Researcher: The target is the ribonuclease P protein component from Candidatus Borkfalkia: MYTRLKKNNEFQRLFTRGKKCFSPALIILYMPSDRMRLGVCVSKKHGKSVRRNRIKRLLREAFRRECPLFPRGYSVILIPKQAEEYSLSAFEKSLHSAMTREGLLK

The starting binder is a nanobody: QVQLVESGGGLVQAGGSLRLSCAASGRTSSIYFMGWFRQAQGKEREFVATIWVDFGMTYYTNSVKGRFTISRDDATNTVYLQMNSLKPEDTAIYYCAAIRFSKNFNIEDPNNVAYWGQGTQVTVSS

Here is the predicted structure of the unmutated complex.
Amino acid sequence: MYTRLKKNNEFQRLFTRGKKCFSPALIILYMPSDRMRLGVCVSKKHGKSVRRNRIKRLLREAFRRECPLFPRGYSVILIPKQAEEYSLSAFEKSLHSAMTREGLLK
Amino acid sequence: QVQLVESGGGLVQAGGSLRLSCAASGRTSSIYFMGWFRQAQGKEREFVATIWVDFGMTYYTNSVKGRFTISRDDATNTVYLQMNSLKPEDTAIYYCAAIRFSKNFNIEDPNNVAYWGQGTQVTVSS
Repeated sequence: MYTRLKKNNEFQRLFTRGKKCFSPALIILYMPSDRMRLGVCVSKKHGKSVRRNRIKRLLREAFRRECPLFPRGYSVILIPKQAEEYSLSAFEKSLHSAMTREGLLK
Repeated sequence: QVQLVESGGGLVQAGGSLRLSCAASGRTSSIYFMGWFRQAQGKEREFVATIWVDFGMTYYTNSVKGRFTISRDDATNTVYLQMNSLKPEDTAIYYCAAIRFSKNFNIEDPNNVAYWGQGTQVTVSS
């Protein structure tokens, strides 16, 4: 339902023209796009490689579940806030509440 | 608060190289980008290059792509700008900049810079 952000200039566009919102578990950057696109950004501050890969999988699954609710295409970057534990339900709730607040869901 | 200390400026002939350094200290956890702006005499401060601190992705203004390289040392919280193939039009005061997320976020806008260094002069002679 979405493609991944890959190119450096796609990220740069979000960092120069995108909008930002905060939620309990996530910092979210977004802008209108011709299709749904997702970048997940998990750094060494979030843990070692196995833990980072798990966090990435949880973020992608949370986005996948919310993706059909968007009325149009958006490019989105998800940056998890530091926490002692990470869960799909926390990411999904944070994403849903933030997108609702921003008026992005159907 | 964050303090930024630049070094490495100087006089160089066209075609030459310089390496700028910027060491950051203080409460750096809220800084998402560190980079460089420059100001030539009689002009506004303009974006040169920046690096996304936690992820190492780099962004450059078009006129320096292929000639300048920004990098970061996580251990020392220091950002470097390697400037190669320097041209007289690169002559400017180079300012280290630290950027936080803001409501109207733009990494290339000097008004979004949270902390500035004091600047270091780069002069490129023909």

How does it sit, numbering each chain sequentially rather than by an antibody scheme?

Modeller: The structures and effects I describe are a structural model's predictions, plausible but never measured. The binder's Phe33, Trp52, Tyr59, Phe105 and Ile107 gather around target Phe15, on a helix. CDR2 also reaches the target's Cys41 to Lys45 stretch, while Phe101 in CDR3 lies against target strand residues Lys20, Ile27, Leu29 and Ile79.

Researcher: In CDR1, Phe33 rests on target Phe15. What is the predicted binding consequence of Phe33Asp?

Modeller: Decline. It is a large one, and the candidate has no reliable pose. A charged carboxylate is probably a poor partner for that nonpolar ring.

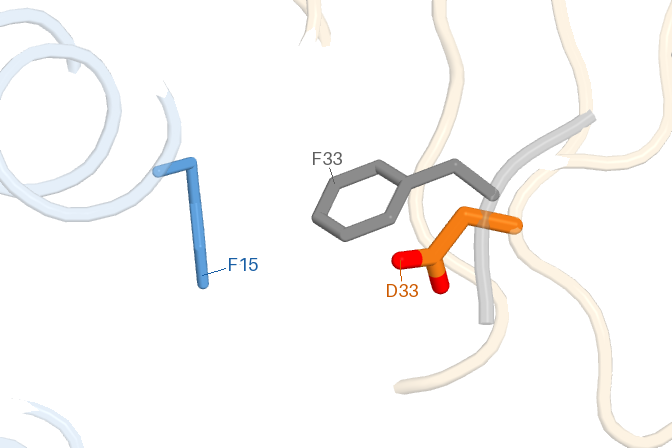
Phe33Asp laid onto the earlier pose near target Phe15, with the old side chain gray, the new one orange and target residues blue. Here and below, any dashes link polar atoms that lie close in one sampled model; the discussion ignores those that don't recur across predictions.

Researcher: Asn106 in CDR3 touches target Thr16. Is complex formation favoured or disfavoured by Asn106Asp?

Modeller: Strongly disfavoured in the prediction, with no convincing placement. The shape hardly changes, so I suspect the added charge or the lost hydrogen-bond donor.

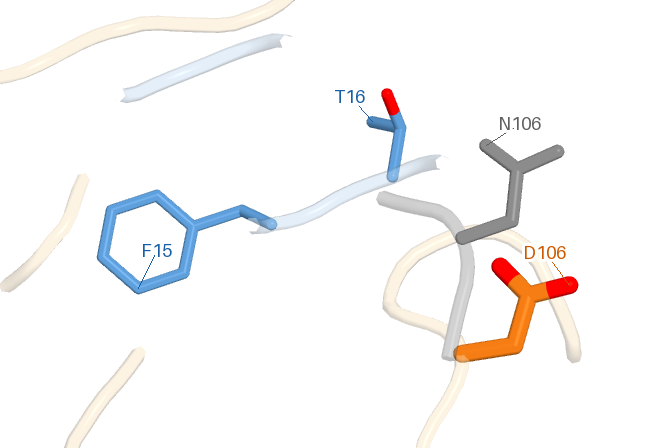
Asn106Asp beside target Phe15 and Thr16.

Researcher: Binder Glu108 hydrogen-bonds to target Gln12 and leans on Thr16. Does Glu108Leu help or hurt?

Modeller: Neither, as modelled. Leucine keeps the contact with target Thr16 without the hydrogen bond, suggesting that bond is dispensable. The starting design stays.

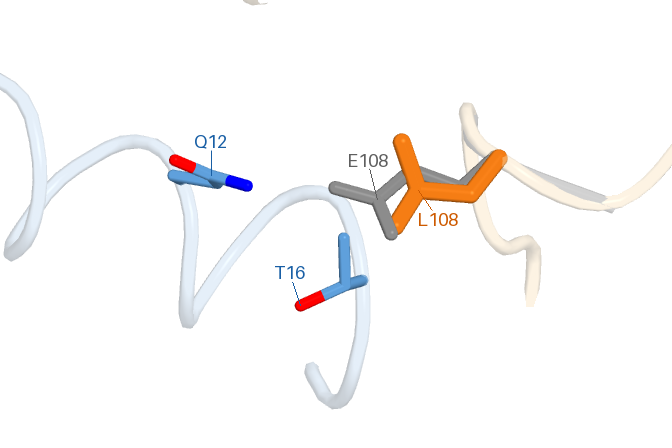
Glu108Leu with target Gln12 and Thr16.

Researcher: Trp52 in CDR2 spans target Phe15 and Cys41. Does Trp52Ile leave binding intact?

Modeller: No, it impairs predicted binding. Isoleucine reaches only Phe15, and binder Thr58 and Tyr59 lose their hydrogen bonds to target Asn8, though salt bridges appear elsewhere. A short, branched side chain may be unable to span this patch.

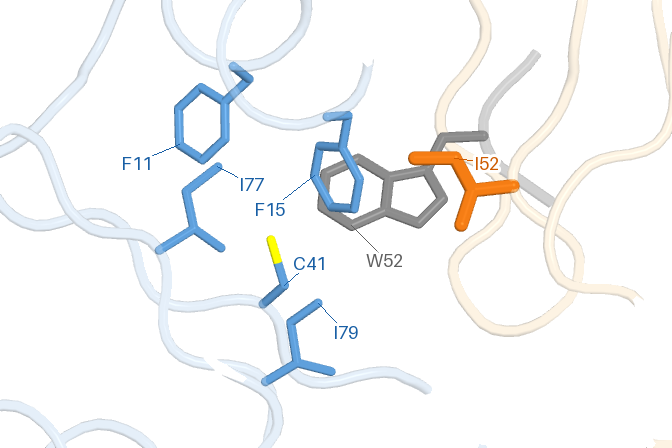
Trp52Ile among target Phe11, Phe15 and Cys41.

Researcher: Binder Met57 lies against target Phe11. Evaluate the effect on affinity of Trp52Met together with Met57Arg.

Modeller: Predicted affinity increases. Met52 keeps both target Phe15 and Cys41, while Arg57 retains target Phe11 and hydrogen-bonds to Asn8. Framework Asp74 gains a salt bridge to target Lys44 as binder Asp54 loses its own to Lys45. Flexible reach may help at both positions, but the credit cannot be divided. Both mutations carry forward.

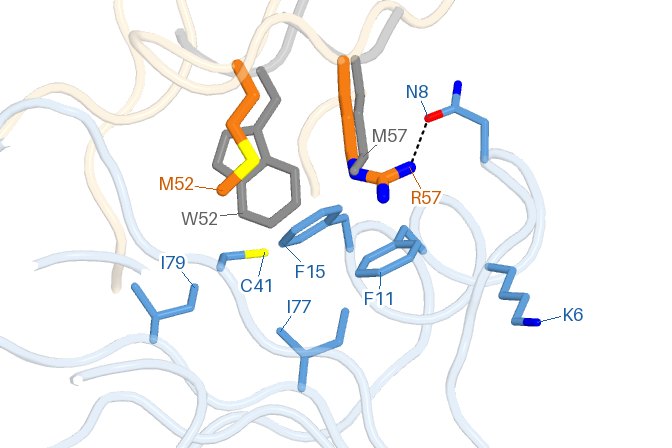
Trp52Met and Met57Arg with target Asn8, Phe11, Phe15 and Cys41.

Researcher: Tyr32Trp, Met52Tyr and Glu108Ser replace that methionine, the glutamate bonded to target Gln12, and a tyrosine grazing target Ile27 and Ile79. A colleague asks how this compares with the best design so far. Your opinion?

Modeller: It is expected to bind far more poorly, and no dependable pose emerges. Bulkier rings might crowd the interface, but no single mutation can be blamed.

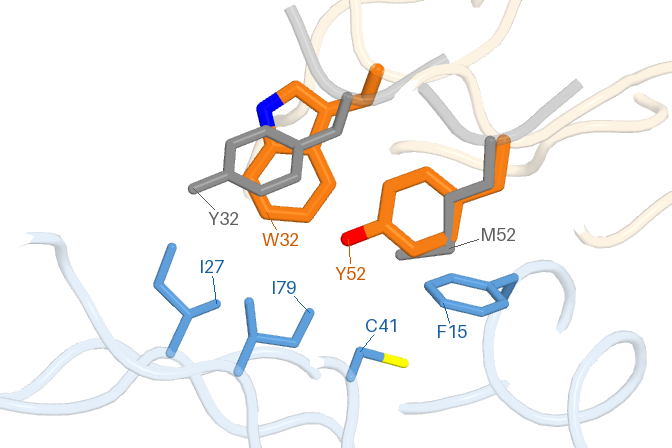
Met52Tyr and Tyr32Trp with target Phe15, Ile27, Cys41 and Ile79.

Researcher: Binder Phe105 contacts target Phe15 and Lys20, with a backbone hydrogen bond to the latter. What is the predicted consequence of Phe105Leu?

Modeller: None. Leucine only brushes target Phe15, Thr16 and Gly18, while binder Asp54 regains its salt bridge, perhaps compensating. The mutation is not kept.

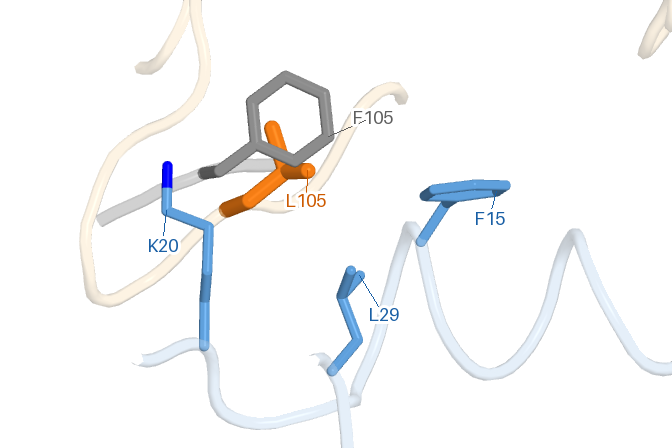
Phe105Leu near target Phe15, Lys20 and Leu29.

Researcher: Binder Lys103 skims target Lys20, Phe22 and Glu102. Does pairing Lys103Glu with Phe105Leu favour or disfavour the complex?

Modeller: The model disfavours it. Glu103 loses the faint contact with target Glu102, Leu105 rests on target Lys20, and binder Phe101 leaves target Phe15. Since Phe105Leu alone is neutral, Glu103 appears costly, at least in this pairing.

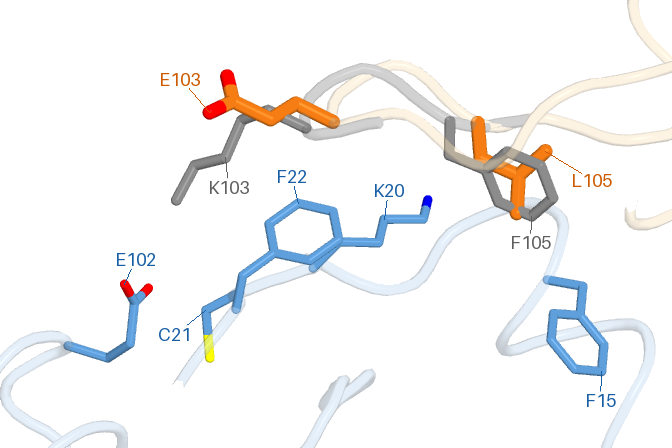
Phe105Leu and Lys103Glu with target Phe15, Lys20, Phe22 and Glu102.

Researcher: Back at binder Phe33, against target Phe15, does Phe33Val help or hurt?

Modeller: It hurts predicted binding. Valine makes no lasting target contact, and binder Met52 slips off target Cys41. Being nonpolar seems insufficient here without the ring's reach.

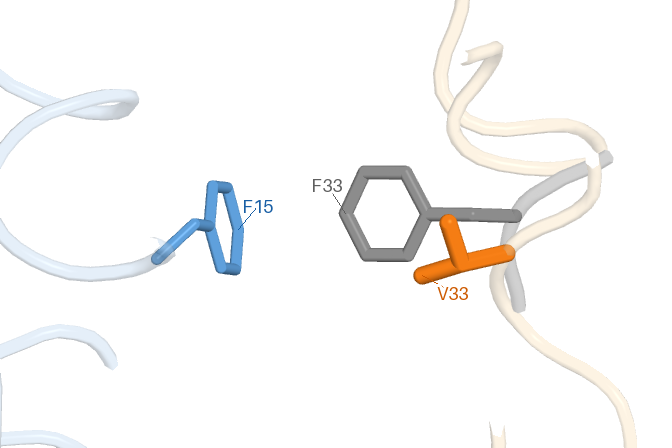
Phe33Val beside target Phe15.

Researcher: Binder Ser29 bonds through its backbone to target Lys45, which binder Ile31 grazes. Binder Phe101 covers target Phe15, Phe22, Ile27, Leu29 and Ile79. Do Ser29Gly, Ile31Lys and Phe101Ser together leave binding intact?

Modeller: No, computed binding is severely impaired, with no trustworthy pose. Removing the ring from that hydrophobic patch is a plausible cause, though a looser CDR1 or a new lysine near target Lys45 could contribute.

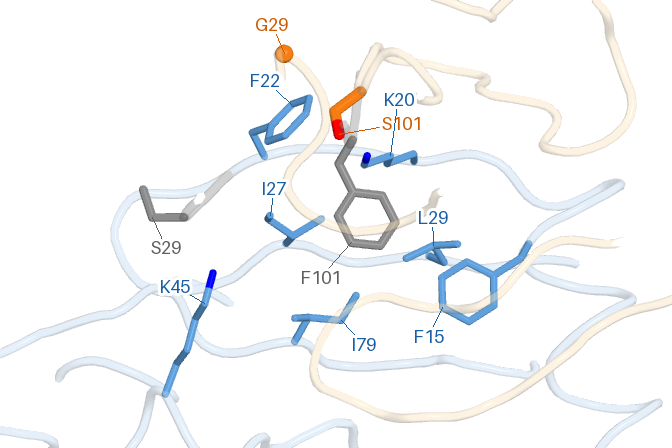
Phe101Ser and Ser29Gly with target Phe15, Phe22, Ile27, Leu29, Lys45 and Ile79.

Researcher: Evaluate Tyr32Phe, Asp54Gly and Tyr59Arg together. Binder Tyr32 skims target Ile27 and Ile79, and Asp54 meets target Ser43 and Lys44. Tyr59 lies along target Asn8, Gln12 and Phe15, hydrogen-bonding to Asn8.

Modeller: Predicted affinity drops sharply, and the candidate cannot be placed with confidence. Arginine may substitute poorly for a flat ring on the helix, and glycine may loosen CDR2, but these effects are not separated.

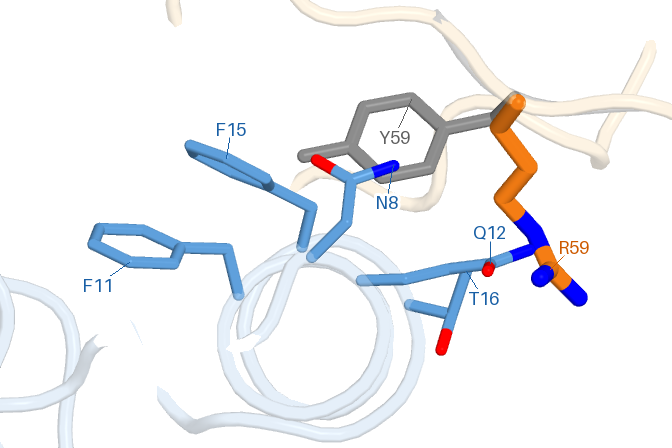
Tyr59Arg laid onto the earlier pose, near target Asn8, Gln12 and Phe15.

Researcher: Binder Arg57 contacts target Asn8 and Phe11, and Glu108 contacts target Gln12 and Thr16. What should I tell my colleague about Arg57Trp with Glu108Gly?

Modeller: It is predicted to bind more poorly than the best design so far. Trp57 touches target Asn8, Phe11 and Cys41 without the hydrogen bond, and Gly108 has no stable contact. Binder Tyr59 loses target Asn8 and Phe15, so the tryptophan may displace it, although the glycine could also matter.

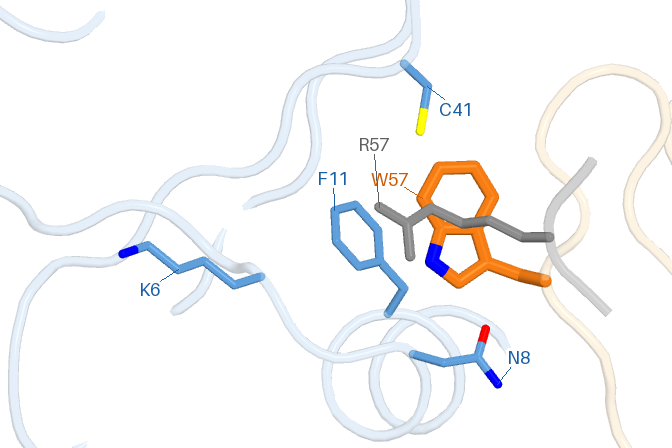
Arg57Trp with target Lys6, Asn8, Phe11 and Cys41.

Researcher: Binder Phe55 lies on target Cys41, Val42 and Ser43, Ile99 has no regular target contact, and Lys103 skims target Lys20, Phe22 and Glu102. What is the prediction for Phe55Tyr, Ile99Leu and Lys103Glu together?

Modeller: Improvement. Tyr55 keeps the same partners, Leu99 stays off the target, and Glu103 grazes target Lys20. Binder Asp54 regains its salt bridge to target Lys45, and binder Asn106 bonds to the backbone of target Thr16. The loops may settle better, but no mutation earns individual credit. All three carry forward, so Glu103 is tolerated in this company.

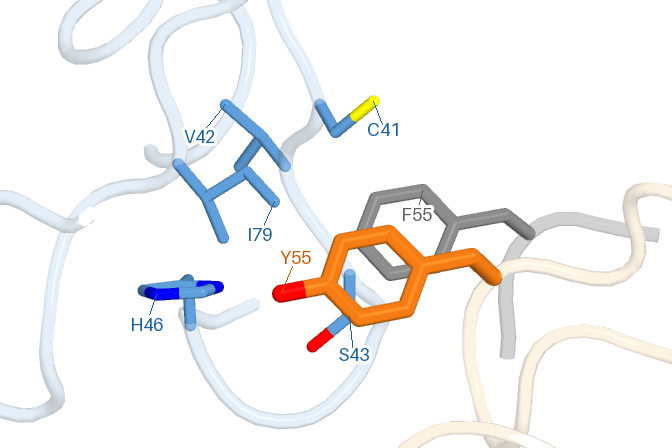
Phe55Tyr with target Cys41, Val42 and Ser43.

Researcher: Asp109 in CDR3 makes no persistent target contact. Is complex formation favoured or disfavoured by Asp109Asn?

Modeller: Neither, by the prediction. Asparagine also stays clear of the target, which probably explains why the charge matters little. Asp109 remains.

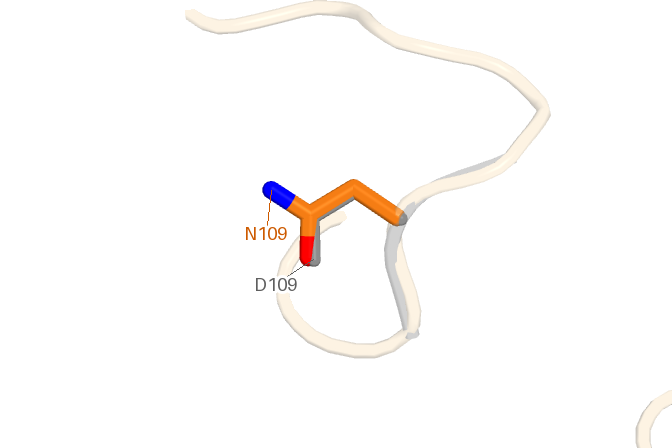
Asp109Asn, with no target residue close enough to draw.

Researcher: Binder Tyr59 sits on target Asn8, Gln12 and Phe15, and Phe105 now rests on target Lys20. Does Tyr59Trp with Phe105Trp help or hurt?

Modeller: It hurts modelled binding. Trp59 adds a hydrogen bond to the backbone of target Asn8, and Trp105 adds contacts with target Phe15 and Leu29. However, binder Met52 loses target Cys41, and binder Ile107 loses its backbone bond to target Phe15. The larger rings may gain at their neighbours' expense.

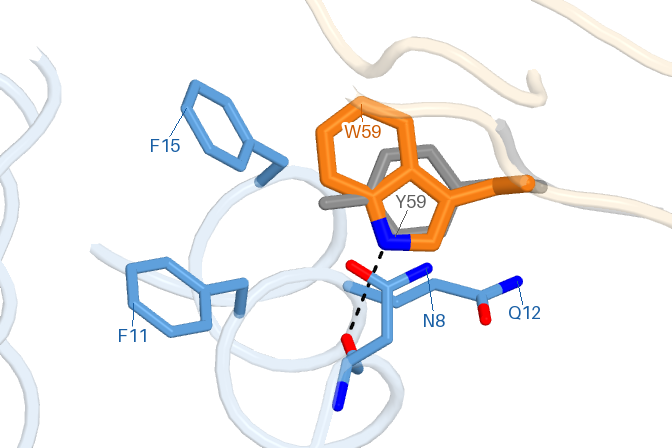
Tyr59Trp with target Asn8, Phe11, Gln12 and Phe15.

Researcher: Binder Tyr55 covers target Cys41, Val42 and Ser43. Does Tyr55Asp leave binding intact?

Modeller: No, it greatly weakens predicted binding. Aspartate scarcely reaches those residues, and binder Asp54 no longer nestles against target Lys45. Despite the nearby lysines, this spot seems to want a broad ring more than a negative charge.

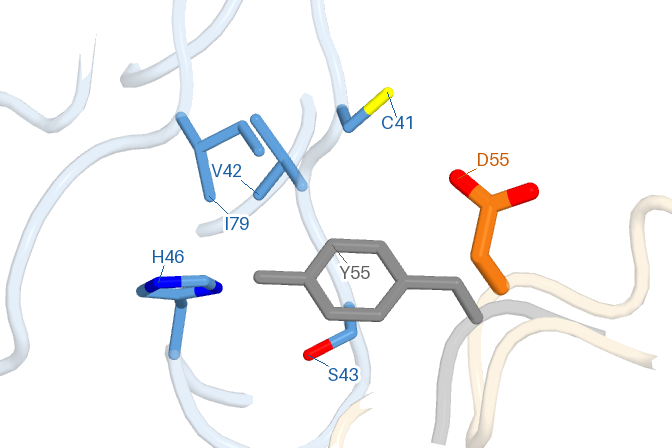
Tyr55Asp with target Cys41, Val42 and Ser43.

Researcher: Evaluate Tyr59Asn, which replaces the binder ring lying along target Asn8, Gln12 and Phe15.

Modeller: Computed affinity falls steeply. Asn59 touches only target Gln12, and the hydrogen bond to Asn8 goes. Binder Phe101 also leaves target Phe15, and Asn106 loses its bond to target Thr16, suggesting that the tyrosine helps seat the wider interface.

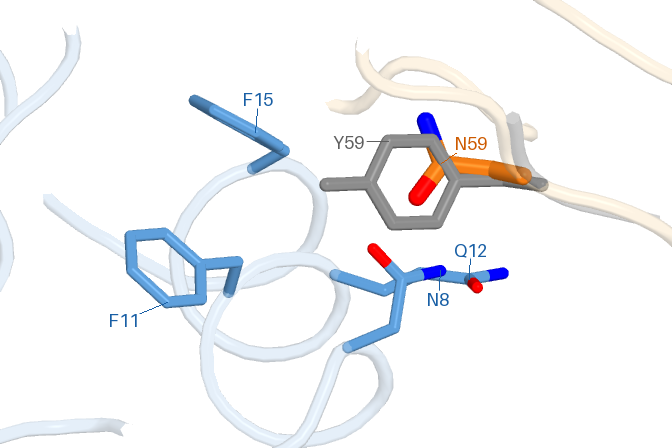
Tyr59Asn with target Asn8, Phe11, Gln12 and Phe15.

Researcher: Asn112 in CDR3 has no lasting target contact. My colleague would value your opinion on how Asn112Ala compares with the best design so far.

Modeller: It is expected to bind more strongly, and it is kept. Alanine makes no steady contact either, but binder Phe105 now reaches target Phe15 and Leu29. A shift in the loop is possible, though the contacts give no direct explanation.

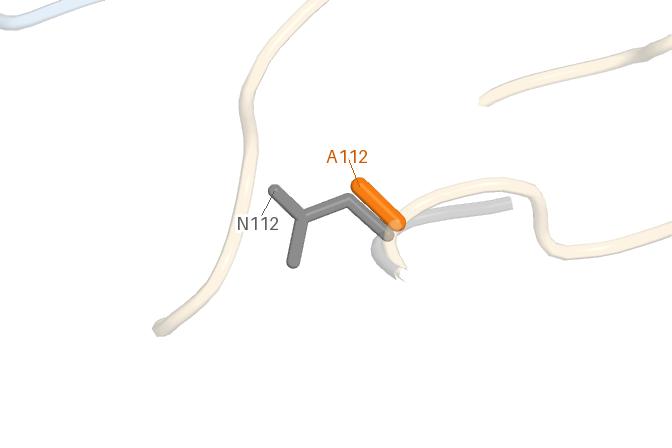
Asn112Ala, with no target residue near enough to show.

Researcher: Binder Tyr32 touches target Ile27, and Phe105 meets target Phe15, Lys20 and Leu29. What is the predicted consequence of Tyr32Phe with Phe105Leu?

Modeller: None. Phe32 moves to target Ile79, while Leu105 keeps its contact and backbone bond with target Lys20. Gains and losses elsewhere may balance out, and neither mutation is kept.

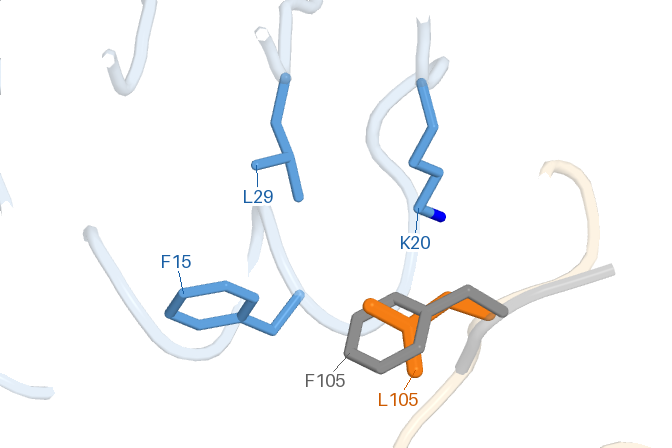
Phe105Leu beside target Phe15, Lys20 and Leu29.

Researcher: Which design is best overall?

Modeller: The one carrying Trp52Met, Phe55Tyr, Met57Arg, Ile99Leu, Lys103Glu and Asn112Ala. It has a confidently modelled interface and is predicted to bind far better than the start: QVQLVESGGGLVQAGGSLRLSCAASGRTSSIYFMGWFRQAQGKEREFVATIMVDYGRTYYTNSVKGRFTISRDDATNTVYLQMNSLKPEDTAIYYCAALRFSENFNIEDPNAVAYWGQGTQVTVSS

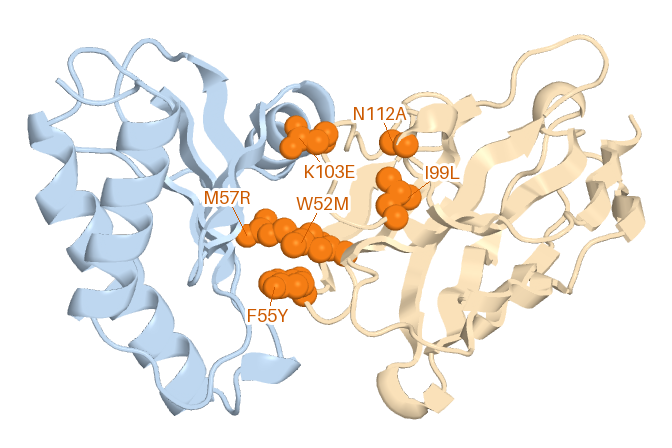
The final complex, with the target pale blue, the binder pale orange and side chains that differ from the start as orange spheres.

Researcher: What does this target want from a binder?

Modeller: The predictions favour nonpolar cover around target Phe15 and the adjoining strands. In the binder, that means phenylalanine at 33, tyrosine at 59 along the helix, and an aromatic ring at 55 over target Cys41 to Ser43. Position 52 seems to need the reach to touch both target Phe15 and Cys41, as methionine does. Binder Phe101 probably belongs to this core too, though it changes only alongside other mutations.

Around that core, the predictions favour neutral Asn106 by target Thr16, Arg57 in partnership with Met52, and alanine at 112. The best design also pairs its Asp54 and Asp74 with target Lys45 and Lys44. Binder positions 105 and 108 each tolerate leucine, and 109 tolerates asparagine. The predictions argue against aspartate at 33, 55 or 106, against shrinking the core rings, and, less certainly, against crowding the interface with new tryptophans.